# Reading the interface of a Cas6 minibinder

The starting design is a 65-residue minibinder modelled against Cas6, a CRISPR-associated endoribonuclease from Actinomycetes.

Target: MFPQARRMRGKYAAGGAGHGEFGSPLPELVQALALHFMNPAHSVLDWGGVALQVGSVTVQQAPSFTAGRARLRTVNPLHLSEYKQPEPGGEHTAVRALLPEDPAYPVALERNLNRRAETFGQDPGITVEGITWVGVRRTFRVSGQGHSGRRTGAPVEIELTGSSGALSALWSAGLGQQTGAGFGWVAA

Starting design: MSDPKRVVVSLEPPDPDAPPPDDLERQFEIYKRLIREFSRDVDYTPDELLDAIQFRMTFERRRRR

Backbone model:
């Protein structure tokens, strides 16, 4: 990301097309999403007051993970949070972001990935074998409903083992929390 | 066997000079609105869809044109 491009963000999109990308491990949702945007009633997307015209709609397949092994890199930061139990007499449990340098991060990440795989009907036998790269930490405010929440994470590349179905689901659903906001988006 | 797992929608501004939103903060707000509208087409609640669908916006930069 170029610094000038960030300060000219409105202008850098002025002459170019954009892409909305939706991923899901549930084939019926992928089909329904494609049909939704092909419907003329949904041919305009309101992007923060800017009307974007839907052009083409295409459907893509996930990579094969038949070896039960994957090296996945996130394009956007991977967000994980934890509840921290206060001492007796404290007010309430705090929620904070976990970062790759935290000792709890690998266990929390593995737990998150297994929970997500189970949510999508896949085997929860996922192991995080290692974190092979860590990108620049970023903090974003995500909210639009009169609430603002800070979300911190770093892009990562991780090595995973698991069933081919679980790995495919994770590729499709994204890694970590807040994947709907684009966190944890896995590179193709 | 692999099933289709991503939908890519091309998006064109109505005015090439109009500024779009440009960061993850706006993606989550807009994603929630899309999910609410989309939930009318399927037998899932908006909360269920937020767990099951990931979303990302990417815009081309002018300097590449």
């Amino acid at each position: 990301m170029f610094p000038q491009a960030r300060r000219m963000r409105g202008k850098y999109a002025a002459g170019g097309a954009g892409h909305g990308e939706f991923g899901s491990p549930l084939p019926e949702l992928v089909q329904a999403l494609a049909l939704h945007f092909m419907n003329p009633a949904h041919s305009v997307l309101d992007w923060g007051g800017v009307a974007l015209q839907v052009g083409s709609v295409t459907v893509q397949q996930a990579p094969s993970f038949t070896a039960g092994r994957a090296r996945l890199r996130t394009v956007n930061p991977l967000h994980l949070s934890e509840y921290k139990q206060p001492e007796p007499g404290g007010e309430h449990t705090a929620v904070r972001a976990l970062l790759p340098e935290d000792p709890a991060y690998p266990v929390a990440l593995e737990r998150n990935l297994n929970r997500r795989a189970e949510t999508f009907g896949q085997d929860p036998g996922i192991t995080v074998e290692g974190i092979t790269w860590v990108g620049v930490r970023r903090t974003f405010r995500v909210s639009g409903q009169g609430h603002s929440g800070r979300r911190t994470g770093a892009p990562v590349e991780i090595e995973l083992t698991g069933s081919s179905g679980a790995l495919s689901a994770l590729w499709s659903a994204g890694l970590g929390q807040q994947t709907g906001a684009g966190f944890g988006w896995v590179a193709a | 066997m692999s099933d289709p797992k991503r939908v890519v929608v091309s998006l064109e501004p109505p005015d090439p000079d109009a500024p779009p939103p440009d960061d993850l903060e706006r993606q989550f707000e807009i994603y929630k609105r899309l999910i609410r509208e989309f939930s009318r087409d399927v037998d899932y609640t908006p909360d269920e869809l937020l767990d099951a669908i990931q979303f990302r916006m990417t815009f081309e930069r002018r300097r590449r044109r």

The binder's first strand, roughly Lys5 to Glu12, runs between two target strands and pairs with both. Its second, Gln54 to Phe59, pairs with the target's stretch from His19 to Gly23. Between these strands in sequence, two binder helices bring nonpolar side chains against target residues such as Phe22, Leu29 and Trp47.

All structures and changes in binding described here come from computation, and none has been measured. Each step makes one or more replacements in the working design, the best binder so far, and is judged against it.

## Step 1: R6K

Q: The binder's Arg6 lies against the target's Trp171 and Trp185 and hydrogen-bonds to the backbone of Val186. What does lysine do here?

A: It is predicted to bind worse, so arginine stays. Lysine keeps these contacts and adds the target's Gly23, while the binder's N-terminal contacts shift. Arginine's flat guanidinium group may suit the tryptophan rings better than a compact amine does.

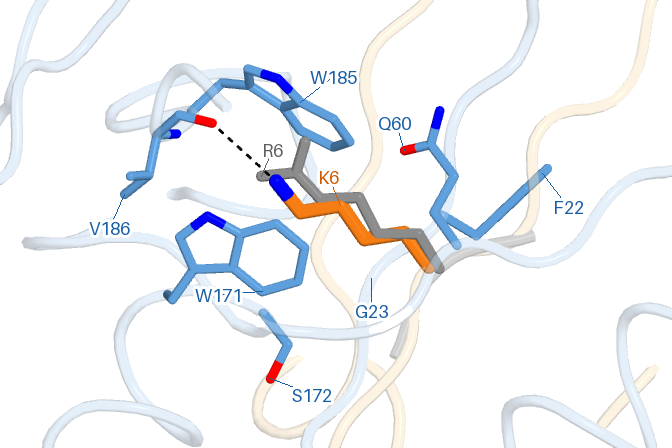
R6K beside the target's Trp171, Trp185 and Val186, with the old side chain gray, the new one orange and target residues blue. These views use one predicted model apiece and draw its polar contacts as dashes; only those that persist from model to model count as bonds in the text.

## Step 2: K5T

Q: The binder's Lys5 pairs through its backbone with the target's Ser24 and Gln60 and touches Ala62, Trp171 and Ser172. How does threonine compare?

A: Threonine ranks better and enters the working design. It reaches fewer residues, but keeps the pairing and gains a hydrogen bond to the target's Ser172. That bond, along with threonine's preference for strands, probably accounts for the gain.

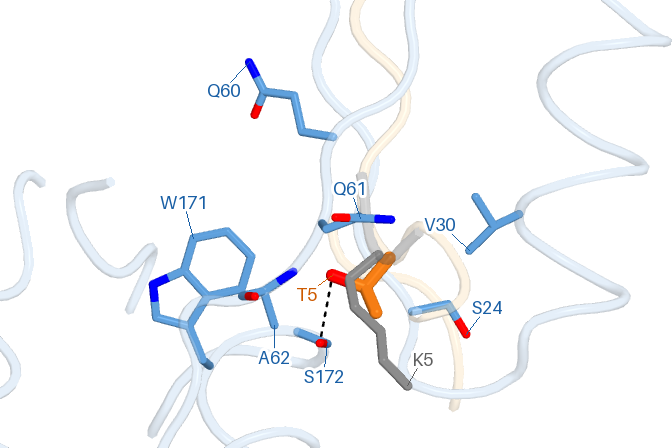
K5T with the target's Ser24, Gln60 and Ser172.

## Step 3: R26Y

Q: Arg26, in the binder's first helix, only grazes the target's Trp47 and Gly48. What happens with tyrosine?

A: The predicted binding is about the same, and arginine stays. The ring just brushes the target's Gly48, suggesting that this position contributes little.

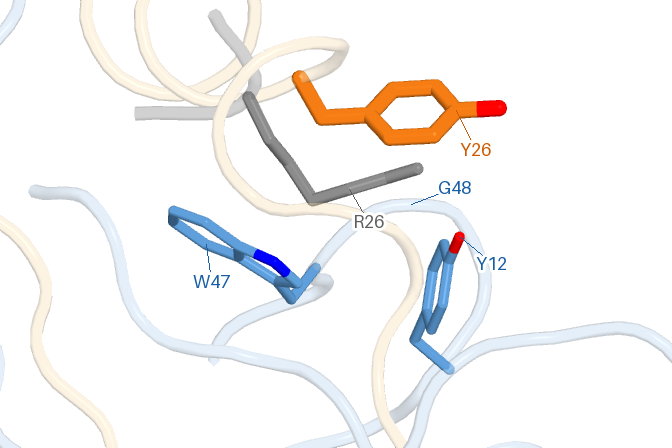
R26Y near the target's Trp47 and Gly48.

## Step 4: A18S

Q: Ala18, in a binder loop, makes backbone hydrogen bonds with the target's Ala14 and Gly15. How does serine fare?

A: It ranks about level and is not kept. Those bonds give way to faint contact, so they seem to count for little.

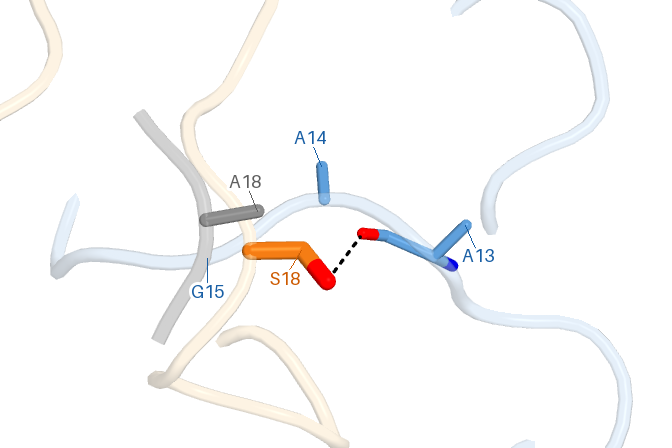
A18S beside the target's Ala14 and Gly15.

## Step 5: V7R

Q: The binder's Val7 pairs with the backbone of the target's Phe22 and rests against Val30 and Ala34. What follows from arginine?

A: This is expected to hurt greatly, and valine remains. Arginine preserves the pairing but lies among the target's Phe22, Val30, Val57 and Val59. Placing a long, charged side chain in such oily surroundings is the likely cost.

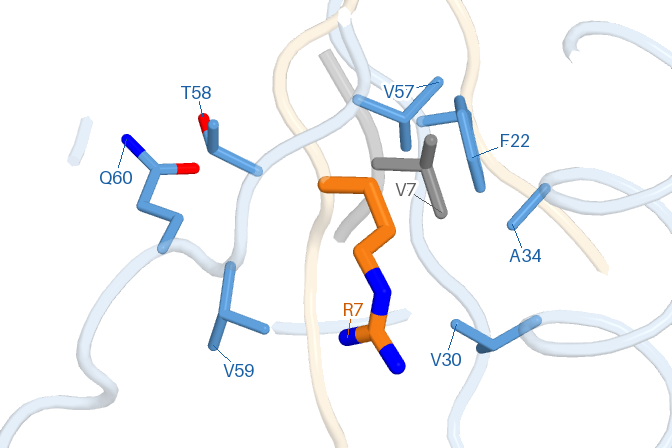
V7R among the target's Phe22, Val30, Val57 and Val59.

## Step 6: V7N/R56F

Q: The binder's Val7 sits against the target's Val30 and Ala34, while its Arg56 forms a salt bridge with the target's Glu21 and touches Trp185. What do asparagine and phenylalanine, respectively, do together?

A: The pair ranks far worse and is dropped. The complex cannot be modelled with confidence, so the new contacts are unknown. A polar group at a nonpolar site and a lost salt bridge are both plausible causes.

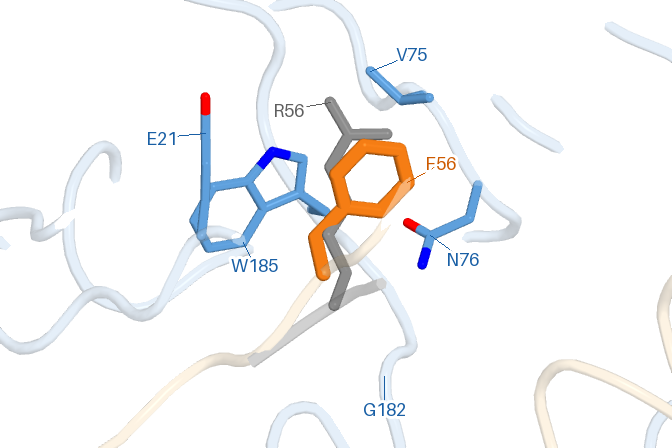
R56F with the target's Glu21 and Trp185.

## Step 7: R26L

Q: The binder's Arg26 sits at the fringe of the target's Trp47 and Gly48. How does leucine compare?

A: Predicted binding hardly moves, so arginine stays. Leucine makes fuller contact with both residues, but extra contact at this edge apparently brings no net benefit.

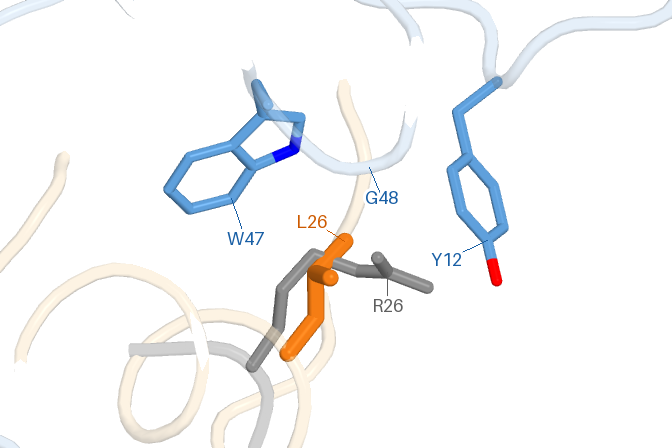
R26L beside the target's Trp47 and Gly48.

## Step 8: L11D/D17F

Q: The binder's Leu11 nestles against the target's Leu45, Leu52 and Val54, while its Asp17 skims the target's Ala14 and Gly15. What happens when they become aspartate and phenylalanine, respectively?

A: The variant is far inferior by the score and is discarded. No reliable placement emerges. A carboxylate in the hydrophobic cluster is the likelier problem, although neither replacement is tested alone.

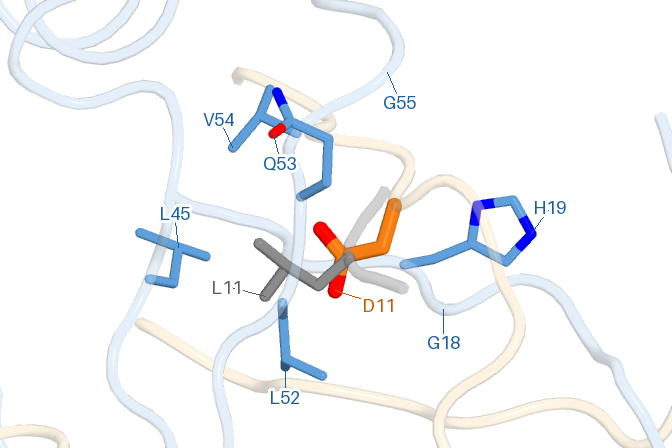
L11D with the target's Leu45, Leu52 and Val54.

## Step 9: P21M

Q: In the working design, the binder's loop residue Pro21 leans on the target's Tyr12. What does methionine do?

A: It is predicted to bind worse, and proline stays. Methionine instead reaches the target's Trp47, Val50 and Leu52. These seem suitable partners, so the cost may lie in giving up proline's restraint on the loop.

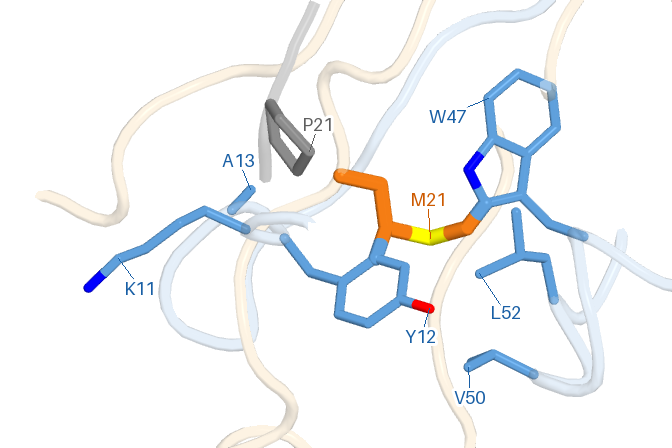
P21M with the target's Tyr12, Trp47, Val50 and Leu52.

## Step 10: R33K

Q: Arg33, in the binder's first helix, forms a salt bridge with the target's Asp46. How does lysine fare?

A: The two rank about equally, and arginine remains. Lysine makes the same bridge, so either positive group appears to serve.

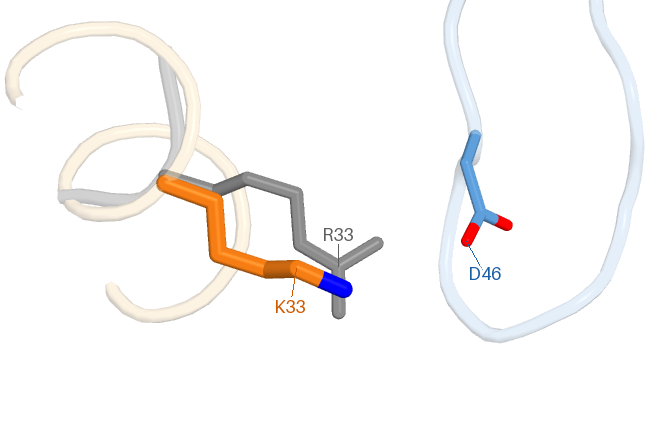
R33K opposite the target's Asp46.

## Step 11: R6Y/F59I

Q: The binder's Arg6 contacts the target's Trp171, Trp185 and Val186, and its Phe59 contacts the target's Gly18, Trp47 and Leu52. What comes of tyrosine and isoleucine, respectively?

A: Together they rank far worse and are not kept. Tyrosine lies toward the target's Glu21 to Gly23, losing Trp185 and the hydrogen bonds to the backbone of Trp171 and Val186. Isoleucine retains only the target's Leu52. Either loss could matter, and their shares cannot be separated.

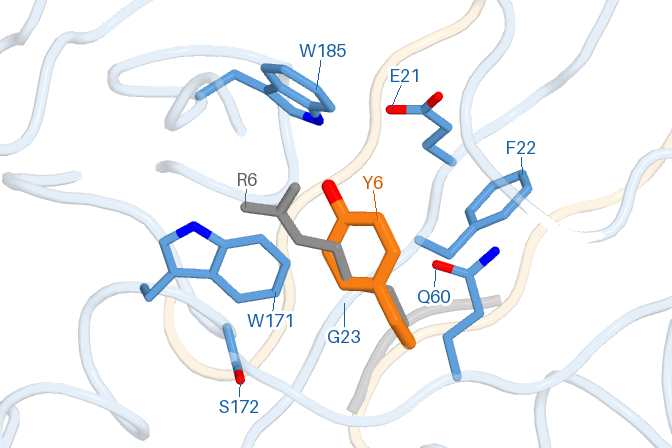
R6Y with the target's Glu21, Phe22, Trp171 and Trp185.

## Step 12: V8S

Q: The binder's Val8 pairs with the backbone of the target's Thr58 and touches His19, Glu21 and Gln60. What does serine change?

A: It is expected to make little difference, and valine stays. Serine loses the side-chain contacts but keeps the pairing, which is probably what counts here.

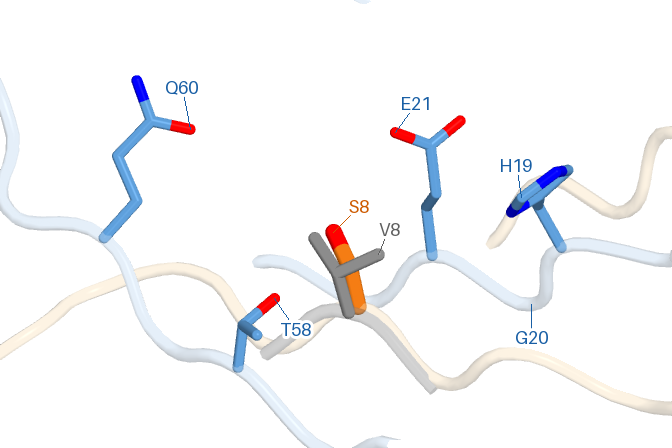
V8S with the target's His19, Glu21, Thr58 and Gln60.

## Step 13: I53Y

Q: Ile53, just before the binder's second strand, sits against the target's Phe22, Leu29 and Leu33. How does tyrosine compare?

A: It is predicted to bind far worse, so isoleucine remains. Tyrosine keeps the target's Phe22 but leaves both leucines for Thr179 and Gly180, and the binder's Leu34 loses its contact with the target's Phe22. The ring probably fits this nonpolar site poorly and displaces its neighbors.

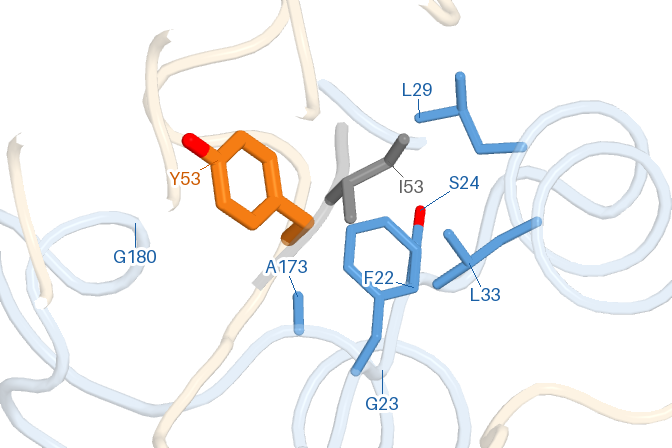
I53Y with the target's Phe22, Leu29, Leu33 and Gly180.

## Step 14: S10A/Y31F

Q: The binder's Ser10 pairs with the target's Gly55 and Ser56 and makes further hydrogen bonds to Ser56. The binder's Tyr31 rests on the target's Gly180. What happens with alanine and phenylalanine, which each remove a hydroxyl?

A: The pair is superior by the score, and both join the working design. Alanine keeps the backbone pairing and fits against the same two residues, while phenylalanine still covers the target's Gly180. Having fewer polar groups to strip of water may help, but neither replacement can be credited alone.

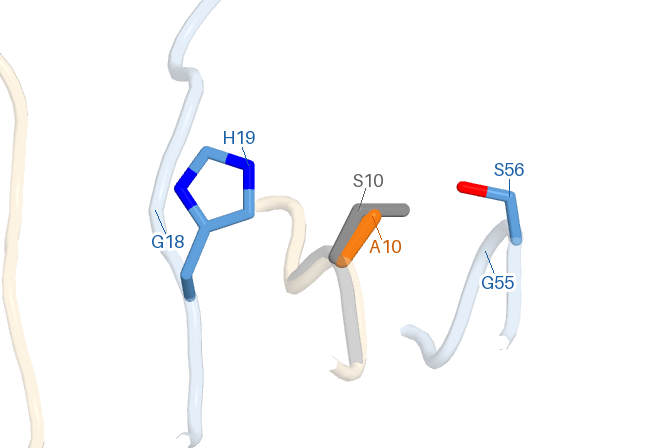
S10A beside the target's Gly55 and Ser56.

## Step 15: Q54N

Q: The binder's Gln54 pairs with the target's Gly23, contacts Ala173, Thr179 and Trp185, and hydrogen-bonds to the backbone of Trp171 and Ser172. What does asparagine, one carbon shorter, do?

A: It is expected to help and is carried forward. The pairing holds, while the amide switches to the backbone of the target's Thr179 and Phe183, which may offer better geometry. Elsewhere, the binder's Glu25 gains a salt bridge with the target's Arg141.

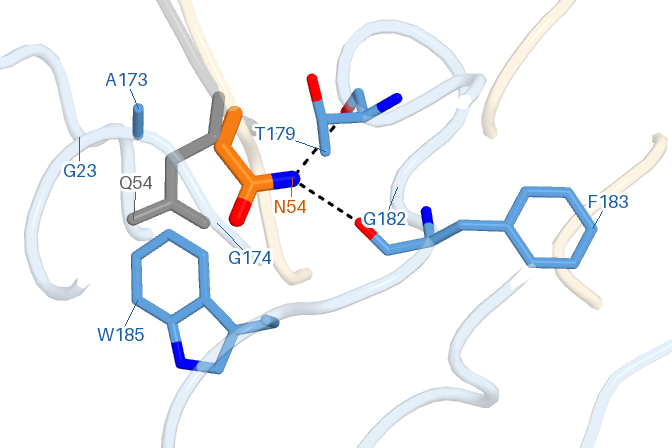
Q54N with the target's Gly23, Thr179, Phe183 and Trp185.

## Step 16: V8I

Q: The binder's Val8 lies beside the target's His19, Glu21 and Gln60. How does isoleucine fare?

A: It ranks about the same, so valine stays. The contacts and the pairing with the target's Thr58 are unchanged. As with serine, side-chain size seems to matter little.

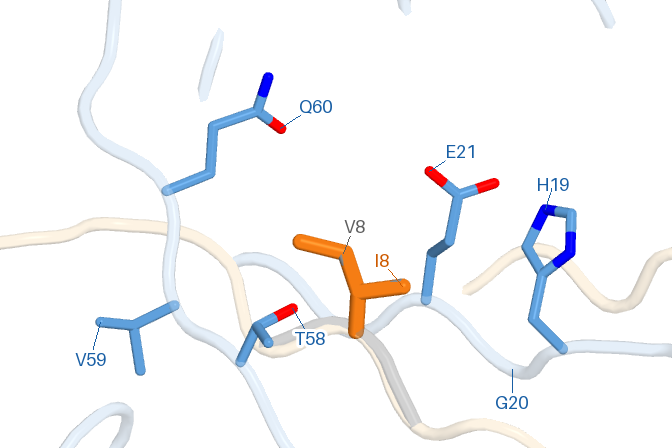
V8I with the target's His19, Glu21, Thr58 and Gln60.

## The resulting design

The best design overall carries K5T/S10A/Y31F/Q54N. It is predicted to bind far better than the start, with a confidently modelled interface.

Final design: MSDPTRVVVALEPPDPDAPPPDDLERQFEIFKRLIREFSRDVDYTPDELLDAINFRMTFERRRRR

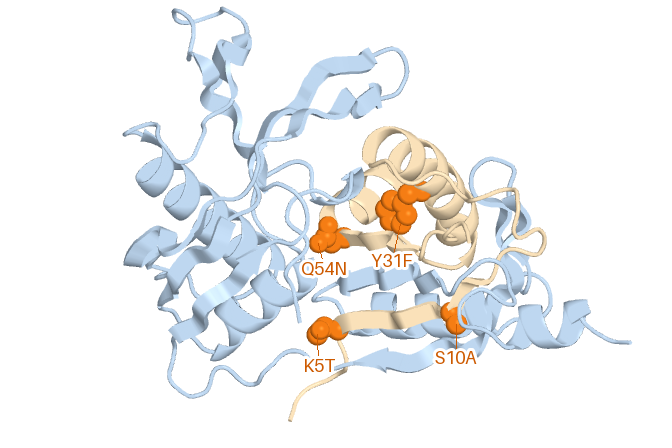
The whole final complex, with the target pale blue, the binder pale orange and side chains that differ from the start as orange spheres.

## What this target wants from a binder

The predictions favor two binder strands paired with the target's own, supported by well-fitted nonpolar side chains. Binder position 7 suits valine against the target's Val30 and Ala34, and position 53 suits isoleucine against the target's Leu29 and Leu33. The binder's Leu11, Arg56 and Phe59 also look worth keeping, though each is changed only alongside another residue.

Near the target's Ser172 and Trp185, the predictions favor particular polar groups on the binder: threonine at 5, arginine at 6 and asparagine at 54. Alanine at 10 and phenylalanine at 31 are favored as a pair. Binder positions 8, 18 and 26 tolerate the replacements tried, and 33 accepts arginine or lysine.

The modelled results argue against charged or polar groups in the nonpolar sites, a bulky ring at binder position 53, and trading the binder's Pro21 for a flexible methionine. Across these steps, touching more of the target is a poorer guide to predicted binding than matching its shape and chemistry.